The target is a tail fiber assembly protein from Enterobacteriaceae, or possibly one domain of it. Its site is mostly helical and mixes hydrophobic side chains with charged and polar ones.

Target sequence: MFKDGAVIKRIYTADEQQQQAESQKAALLSEAESVIQPLERAVRLNMATDEERSRLEAWERYSVLVSRVDPGKS

The binder is an antibody Fv, starting from: VH: QVQLVQSGAEVKKPGASVKVSCKASGYTFILYAINWMRQAPGQGLEWMGWILAILDETKYADKFQGRVTFTLDTSISTAYMELSRLRSDDTAVYYCARQRLTHLNLDYWGQGTLVTVSS VL: DVVMTQSPLSLPVTLGQPASISCRSSQSLVDNVGNTFLHWYLQKPGQSPQLLIYKASNRFSGVPDRFSGSGSGTDFTLKISRVEAEDVGVYYCMQSYQEPYTFGQGTKLEIK

Predicted complex (target, then binder):
Amino acid sequence: MFKDGAVIKRIYTADEQQQQAESQKAALLSEAESVIQPLERAVRLNMATDEERSRLEAWERYSVLVSRVDPGKS
Amino acid sequence: QVQLVQSGAEVKKPGASVKVSCKASGYTFILYAINWMRQAPGQGLEWMGWILAILDETKYADKFQGRVTFTLDTSISTAYMELSRLRSDDTAVYYCARQRLTHLNLDYWGQGTLVTVSS
Amino acid sequence: DVVMTQSPLSLPVTLGQPASISCRSSQSLVDNVGNTFLHWYLQKPGQSPQLLIYKASNRFSGVPDRFSGSGSGTDFTLKISRVEAEDVGVYYCMQSYQEPYTFGQGTKLEIK
Repeated sequence: MFKDGAVIKRIYTADEQQQQAESQKAALLSEAESVIQPLERAVRLNMATDEERSRLEAWERYSVLVSRVDPGKS
Repeated sequence: QVQLVQSGAEVKKPGASVKVSCKASGYTFILYAINWMRQAPGQGLEWMGWILAILDETKYADKFQGRVTFTLDTSISTAYMELSRLRSDDTAVYYCARQRLTHLNLDYWGQGTLVTVSS
Repeated sequence: DVVMTQSPLSLPVTLGQPASISCRSSQSLVDNVGNTFLHWYLQKPGQSPQLLIYKASNRFSGVPDRFSGSGSGTDFTLKISRVEAEDVGVYYCMQSYQEPYTFGQGTKLEIK
């Protein structure tokens, strides 16, 4: 029963590696958006603290840079 | 399968420097921070700081400011931690770990690198 | 710095019995939208730490459901419903709400 209890190592093709990277990027962008949206509302409604404004700027910068990454590279 | 593989054990004399490598695989390296921790023999865990490629940002815990440097080689998905002016109480196992920014957790850890500083 | 205090520091447990570990922070770890930046790790003998629970109550992938986390604000609990031999090791809480990130002293779980 060695095959049933062993981790079978896969050799990922270039296409599979690209898809995994695209899925990871999409997940990180979705997570960033979930942080950004409430902070954006607070700023738009003039209800944000200075800390919330700084957090929003940092998260927006992260989201923009992530969106520009070519998946599967570096 | 996310994996962090660290360089081998080091023995150093006081006053020397050490550089530990942490090679990442199984994810897009620049999208996550690499954190560094250490653990003295029989002791708890101590955070040293983090480095994040995509934002070009680095943070050092105040205790290590001026003695530690984090660098990256993104072409080989590798992080480095260099600690200078070593002293005997720097003897510890040094760990790298991946950080997801929305959770600020440390989800995958390297196997650890023992650095022994003895006269 | 945020001080993280664990209790007990030593926890002998009989196999199959429940275990509970407490972690208290010197300030709240909850942000303005309700996220709690408190995480639990297990360091098995001779191994590196592994993530068990993140953001107080979320089990990390592959972690058995006998592990659960609870609490908010400054008081947190890790529970193991039925301790198994593979659960032996040192448990750490960690906060990442504020830098420097800080760990509790550790709780050594041993089979009695």

Numbering runs sequentially along each chain. Every structure and outcome here comes from computation, not measurement. Each round mutates the reference, meaning the best design so far.

Q: Round 1 makes heavy-chain Thr28Ile/Asn105Tyr. The threonine's backbone hydrogen-bonds to target Gln24, while the asparagine has no stable contact. Is predicted binding enhanced?

A: No, it is essentially unaltered, and the reference stays. Isoleucine keeps the backbone bond and rests against target Ala21 and Gln24, to no evident benefit. The tyrosine finds no lasting partner.

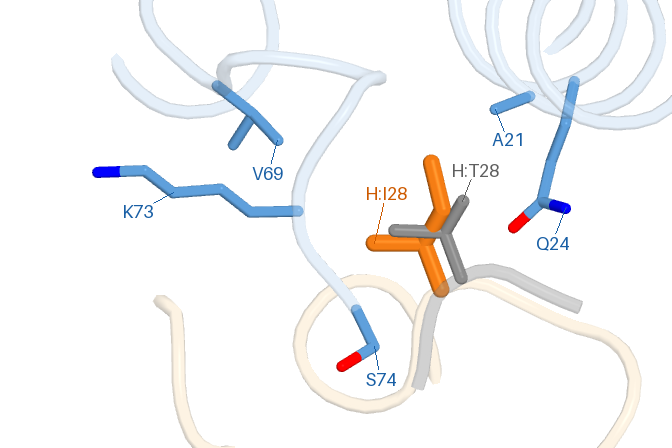
Heavy-chain Thr28Ile near target Ala21 and Gln24, with the old side chain gray, the new one orange and target residues blue. Throughout, dashed lines are the polar contacts of just the one model drawn; a bond that most other predictions lack is treated as absent in the text.

Q: Heavy-chain Leu55 lies against target Arg61 and Tyr62, with a backbone hydrogen bond to the arginine. Suppose we claim that Leu55Glu would impair recognition. True?

A: Not true; predicted recognition stays steady, and we keep leucine. Glutamate forms a salt bridge with target Arg61 and touches Leu65, apparently an even trade for the old contacts.

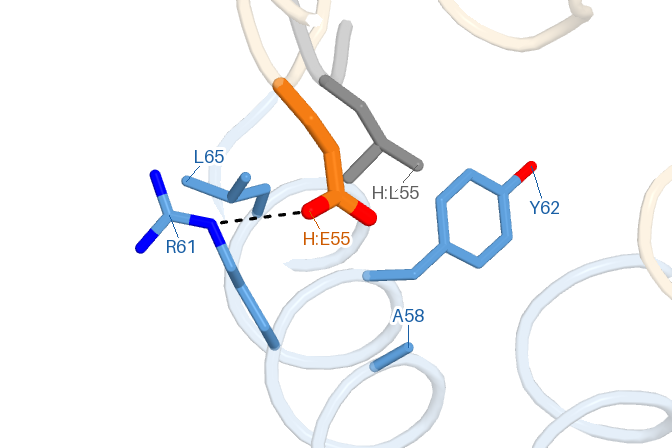
Heavy-chain Leu55Glu beside target Arg61, Tyr62 and Leu65.

Q: Heavy-chain Ile30 grazes target Val69 and Ser74, while heavy-chain Leu101 sits against target Trp59 and Tyr62. How does Ile30Thr/Leu101Gly stack up against the reference?

A: Behind it in predicted binding, with no reliable pose to inspect. Removing leucine from an aromatic patch is a plausible cause, but we cannot separate the two mutations.

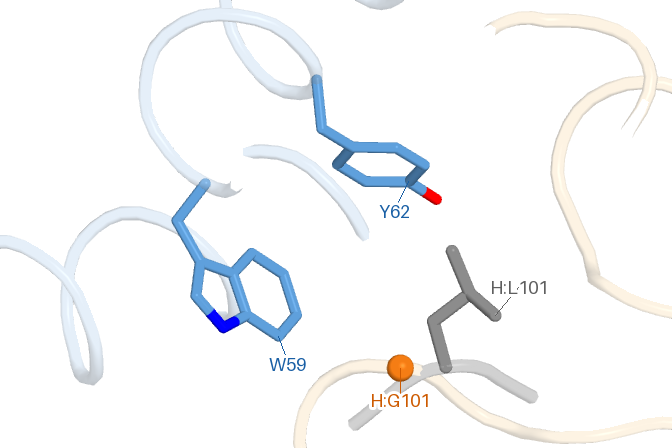
Heavy-chain Leu101Gly with target Trp59 and Tyr62.

Q: Heavy-chain Phe29, in CDR-H1, only brushes target Ser74. Does Phe29Tyr enhance binding?

A: No, computed binding is essentially unaltered, so phenylalanine stays. Tyrosine is just as peripheral, which suggests that its added hydroxyl has little to work with.

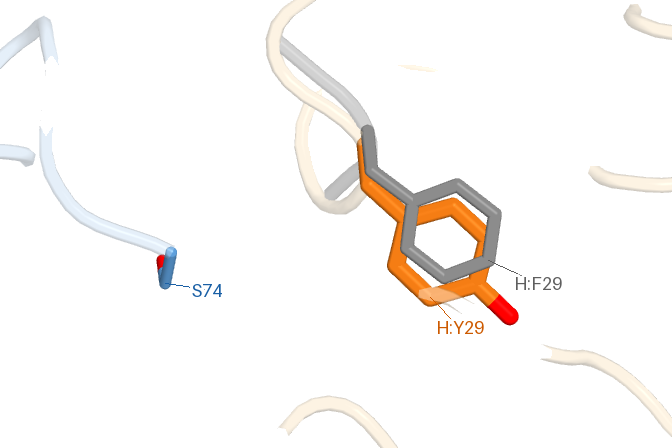
Heavy-chain Phe29Tyr near target Ser74.

Q: In CDR-H3, heavy-chain Arg100 touches target Leu28 and forms a salt bridge with Glu31. Heavy-chain Thr102 hydrogen-bonds to that glutamate and lies against it and target Trp59. Arg100His/Thr102Met would impair recognition: true?

A: True, recognition is predicted to suffer, and no trustworthy pose emerges. Histidine is shorter than arginine and mostly neutral, while methionine may crowd the site. Either or both could be responsible.

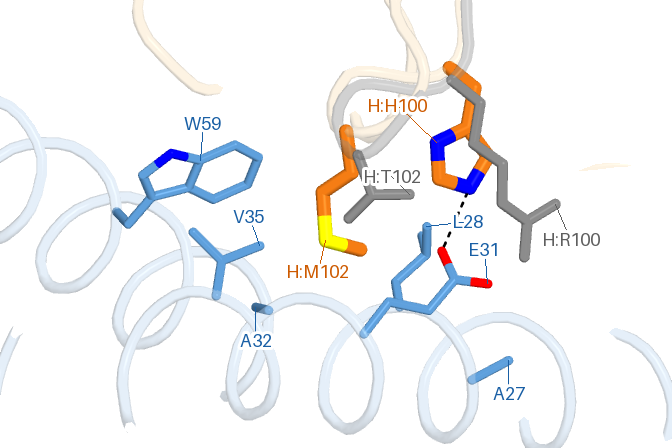
Heavy-chain Arg100His/Thr102Met with target Leu28, Glu31 and Trp59.

Q: Round 6 makes heavy-chain Thr102Ala alone, removing the hydroxyl that bonds to target Glu31. How does it compare with the reference?

A: It is ahead in predicted binding and becomes the reference. Alanine still touches target Glu31, but gives up the hydrogen bond and the Trp59 contact. Perhaps a smaller residue fits more easily, or the bond never repaid the cost of stripping water from the hydroxyl.

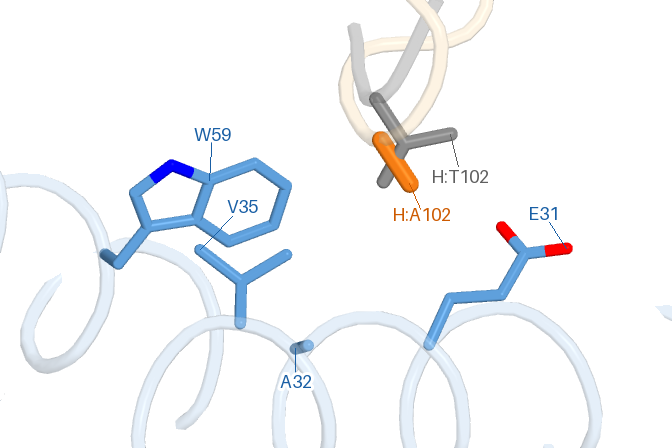
Heavy-chain Thr102Ala beside target Glu31, Val35 and Trp59.

Q: Light-chain Asn32, in CDR-L1, leans on target Glu52 and hydrogen-bonds to it. Is binding enhanced by Asn32Ser?

A: No, the prediction is essentially unaltered, and asparagine stays. Serine scarcely reaches the glutamate, so this hydrogen bond seems to be worth little.

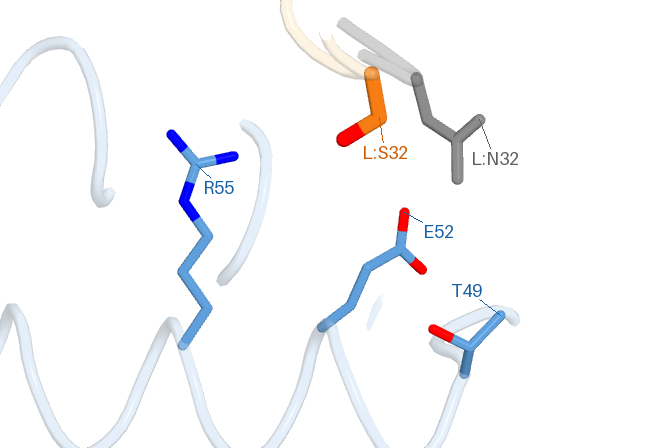
Light-chain Asn32Ser near target Thr49, Glu52 and Arg55.

Q: Heavy-chain Arg100 still has its salt bridge to target Glu31. Is it true that Arg100Gly would impair recognition?

A: True, predicted recognition is severely impaired, and the complex cannot be placed with confidence. This time the arginine mutation stands alone. Losing the charge pair is the likely cause, though glycine may also loosen the loop.

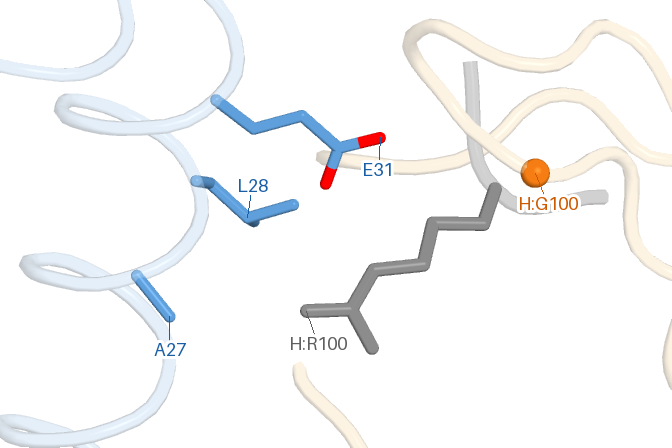
Heavy-chain Arg100Gly with target Ala27, Leu28 and Glu31.

Q: Light-chain Val33 rests on target Pro38. Where does Val33Phe stand against the reference?

A: Ahead of it in modelled binding, so we carry it forward. Phenylalanine keeps target Pro38 and extends to Leu39 and Glu52. The broad ring probably covers surface that valine is too short to reach.

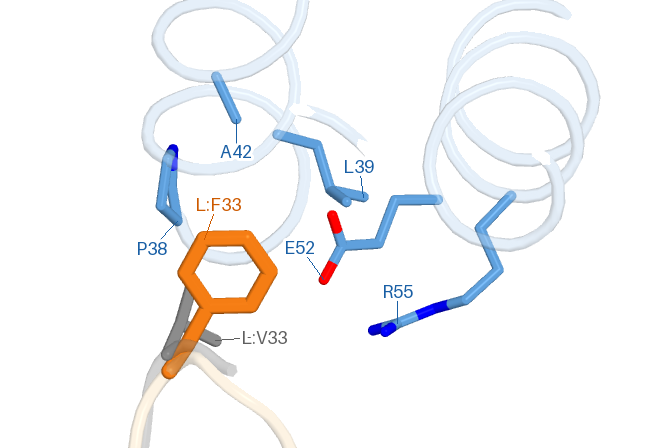
Light-chain Val33Phe beside target Pro38, Leu39 and Glu52.

Q: In this reference, heavy-chain Arg100 lies along target Glu31 and pairs with its charge. Does Arg100Asn enhance binding?

A: No, predicted binding is diminished. Asparagine hydrogen-bonds to the glutamate, but a short, neutral amide seems a poor substitute for a long, positively charged side chain.

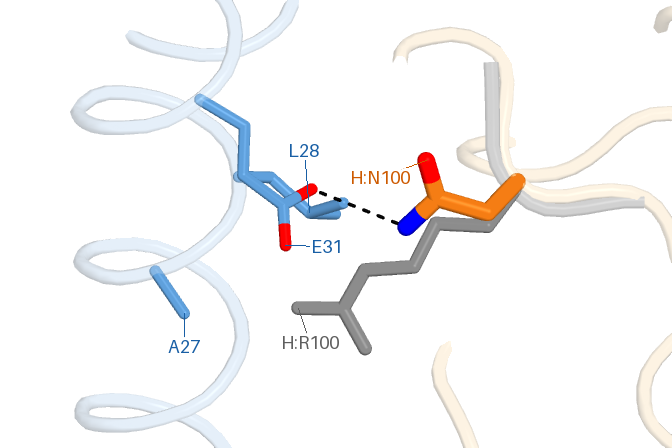
Heavy-chain Arg100Asn near target Leu28 and Glu31.

Q: Heavy-chain Thr28 now hydrogen-bonds to target Gln24 through both backbone and side chain. Heavy-chain Leu31 touches target Leu28 and Val66, and its backbone bonds to Tyr62. Thr28Ile/Leu31Gly would impair recognition: true?

A: Not true; recognition is predicted to improve, and both mutations enter the reference. Isoleucine settles against target Gln24, Lys25 and Leu28, while glycine preserves the bond to Tyr62. The backbone of heavy-chain Gly26 now bonds to target Gln24, which heavy-chain Tyr32 stops touching. The same isoleucine brought no gain in round 1's pairing, so glycine may give it room to sit differently, but neither mutation is tested alone.

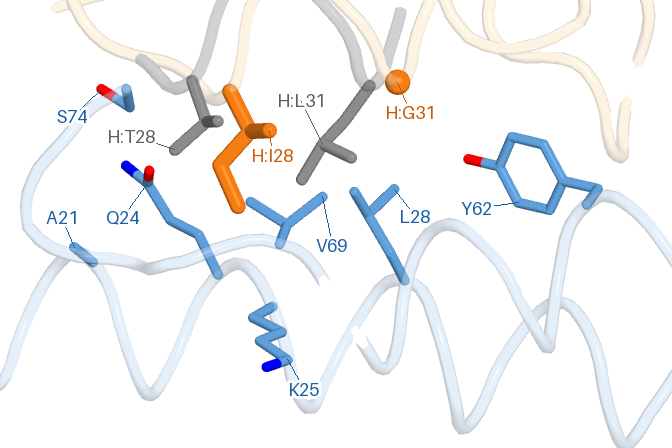
Heavy-chain Thr28Ile/Leu31Gly with target Gln24, Lys25, Leu28 and Tyr62.

Q: Heavy-chain Tyr27 skims target Gln24 and Ser74, while light-chain Phe33 now spans target Pro38, Leu39, Ala42 and Glu52. How does heavy-chain Tyr27Phe/light-chain Phe33Leu stack up?

A: Behind the reference, by prediction. The new heavy-chain phenylalanine remains marginal, and the leucine holds only target Pro38 and Leu39. Reduced coverage is a reasonable suspect, although the paired mutations leave that uncertain.

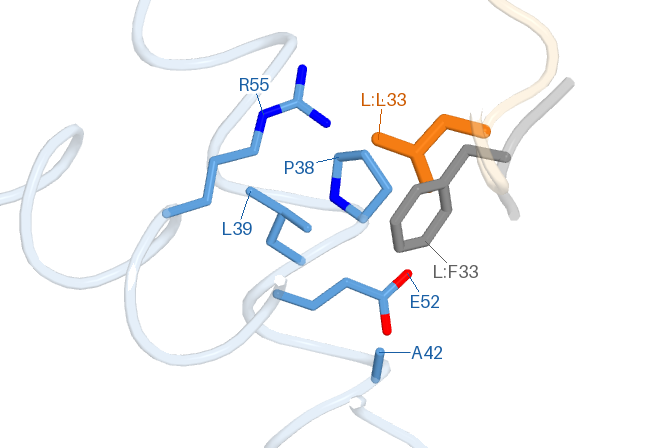
Light-chain Phe33Leu with target Pro38, Leu39, Ala42 and Glu52.

Q: Return to light-chain Asn32 and its hydrogen bond to target Glu52. Is binding enhanced by Asn32Phe?

A: No, computed binding is diminished. The new ring hardly meets the glutamate, and neighboring light-chain Phe33 loses target Ala42 and Glu52. Since serine gave up the same bond harmlessly in an earlier reference, bulk that disturbs the neighbor is the likelier explanation.

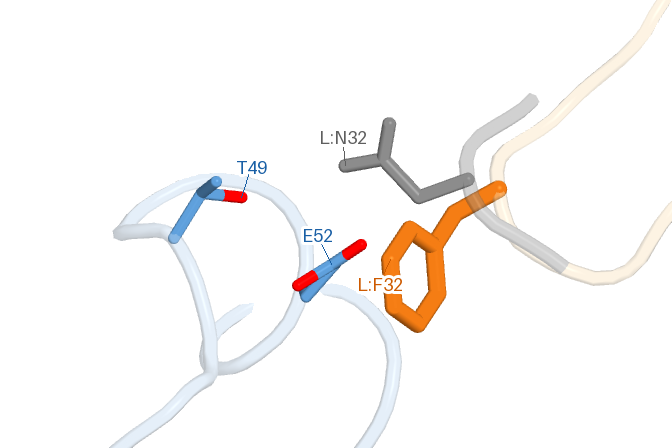
Light-chain Asn32Phe near target Thr49 and Glu52.

Q: Light-chain Asp31 forms a salt bridge with target Arg55. Suppose we say that Asp31Met would impair recognition. True?

A: True, modelled recognition is impaired. Methionine touches the arginine but cannot complement its charge, and light-chain Phe33 again slips off target Ala42 and Glu52. Both losses may contribute.

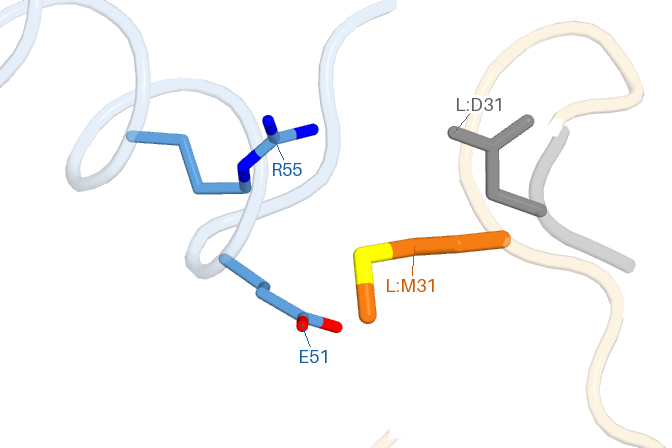
Light-chain Asp31Met beside target Glu51 and Arg55.

Q: Heavy-chain Leu55, in CDR-H2, still contacts target Arg61 and Tyr62. How does Leu55Met compare with the reference?

A: Roughly level in predicted binding, so leucine remains. Methionine keeps those contacts and adds target Ala58. Taken with the glutamate result, this suggests a tolerant position.

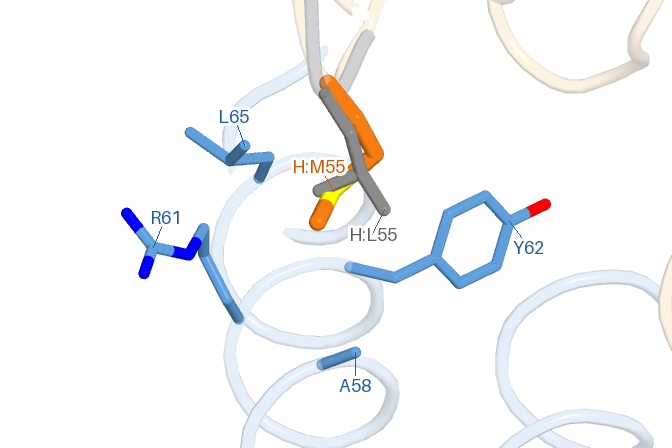
Heavy-chain Leu55Met with target Ala58, Arg61 and Tyr62.

Q: Light-chain Phe33 covers target Pro38, Leu39, Ala42 and Glu52. Does Phe33Ile, made alone, enhance binding?

A: No, binding is expected to diminish. Isoleucine reaches only target Pro38, as valine did. Hydrophobicity alone appears insufficient without the ring's reach and flat shape.

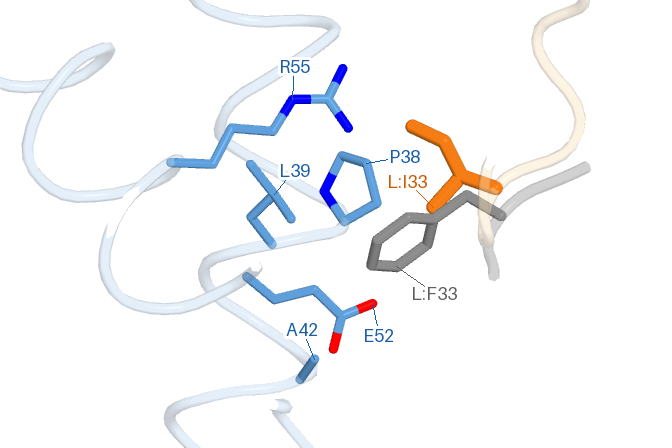
Light-chain Phe33Ile near target Pro38, Leu39, Ala42 and Glu52.

Q: Heavy-chain Ala102 sits against target Glu31. Ala102Pro would impair recognition: true?

A: True, and the predicted loss is large, so alanine stays. Proline makes no persistent contact with the target. Its ring restricts the backbone and removes the amide hydrogen, which may distort CDR-H3.

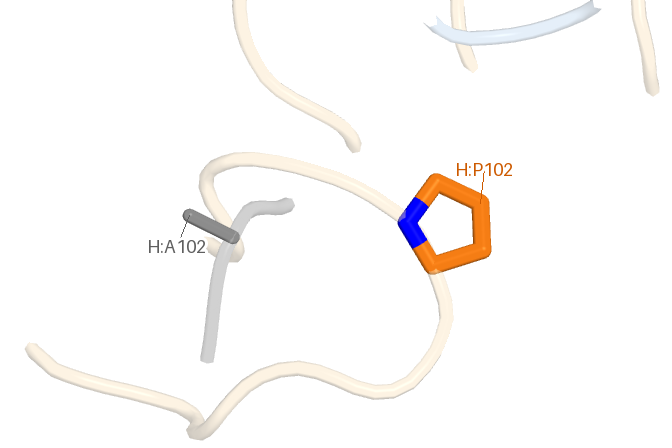
Heavy-chain Ala102Pro, with the earlier binder overlaid on the new pose.

The best design overall is the reference from round 11, carrying heavy-chain Thr28Ile/Leu31Gly/Thr102Ala and light-chain Val33Phe. Its predicted binding is far better than the start's, and its interface is modelled with confidence.

Its sequence: VH: QVQLVQSGAEVKKPGASVKVSCKASGYIFIGYAINWMRQAPGQGLEWMGWILAILDETKYADKFQGRVTFTLDTSISTAYMELSRLRSDDTAVYYCARQRLAHLNLDYWGQGTLVTVSS VL: DVVMTQSPLSLPVTLGQPASISCRSSQSLVDNFGNTFLHWYLQKPGQSPQLLIYKASNRFSGVPDRFSGSGSGTDFTLKISRVEAEDVGVYYCMQSYQEPYTFGQGTKLEIK

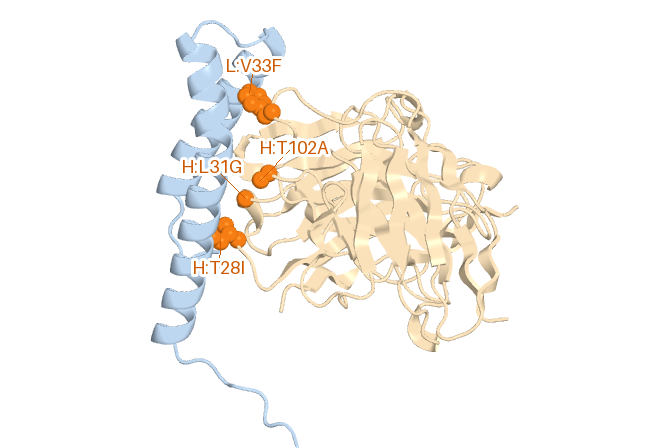
The whole final complex, with the target pale blue, the binder pale orange and side chains that differ from the start as orange spheres.

So what does this target want? The predictions favor complementary charges: heavy-chain Arg100 facing target Glu31, and light-chain Asp31 facing target Arg55. They favor an aromatic ring at light-chain 33 over target Pro38 and Leu39, a small alanine at heavy-chain 102, and heavy-chain Ile28 and Gly31 taken together.

The modelled interface also sets heavy-chain Leu101 against target Trp59 and Tyr62, and heavy-chain Ile54 against target Tyr62, Leu65 and Val66. Keeping both hydrophobic seems prudent, though neither is tested alone. Heavy-chain 55 allows more freedom, accepting glutamate or methionine.

The predictions argue against neutralizing either salt bridge, smaller aliphatic residues at light-chain 33 and a bulky ring at light-chain 32. They argue most strongly against glycine at heavy-chain 100 and proline at heavy-chain 102.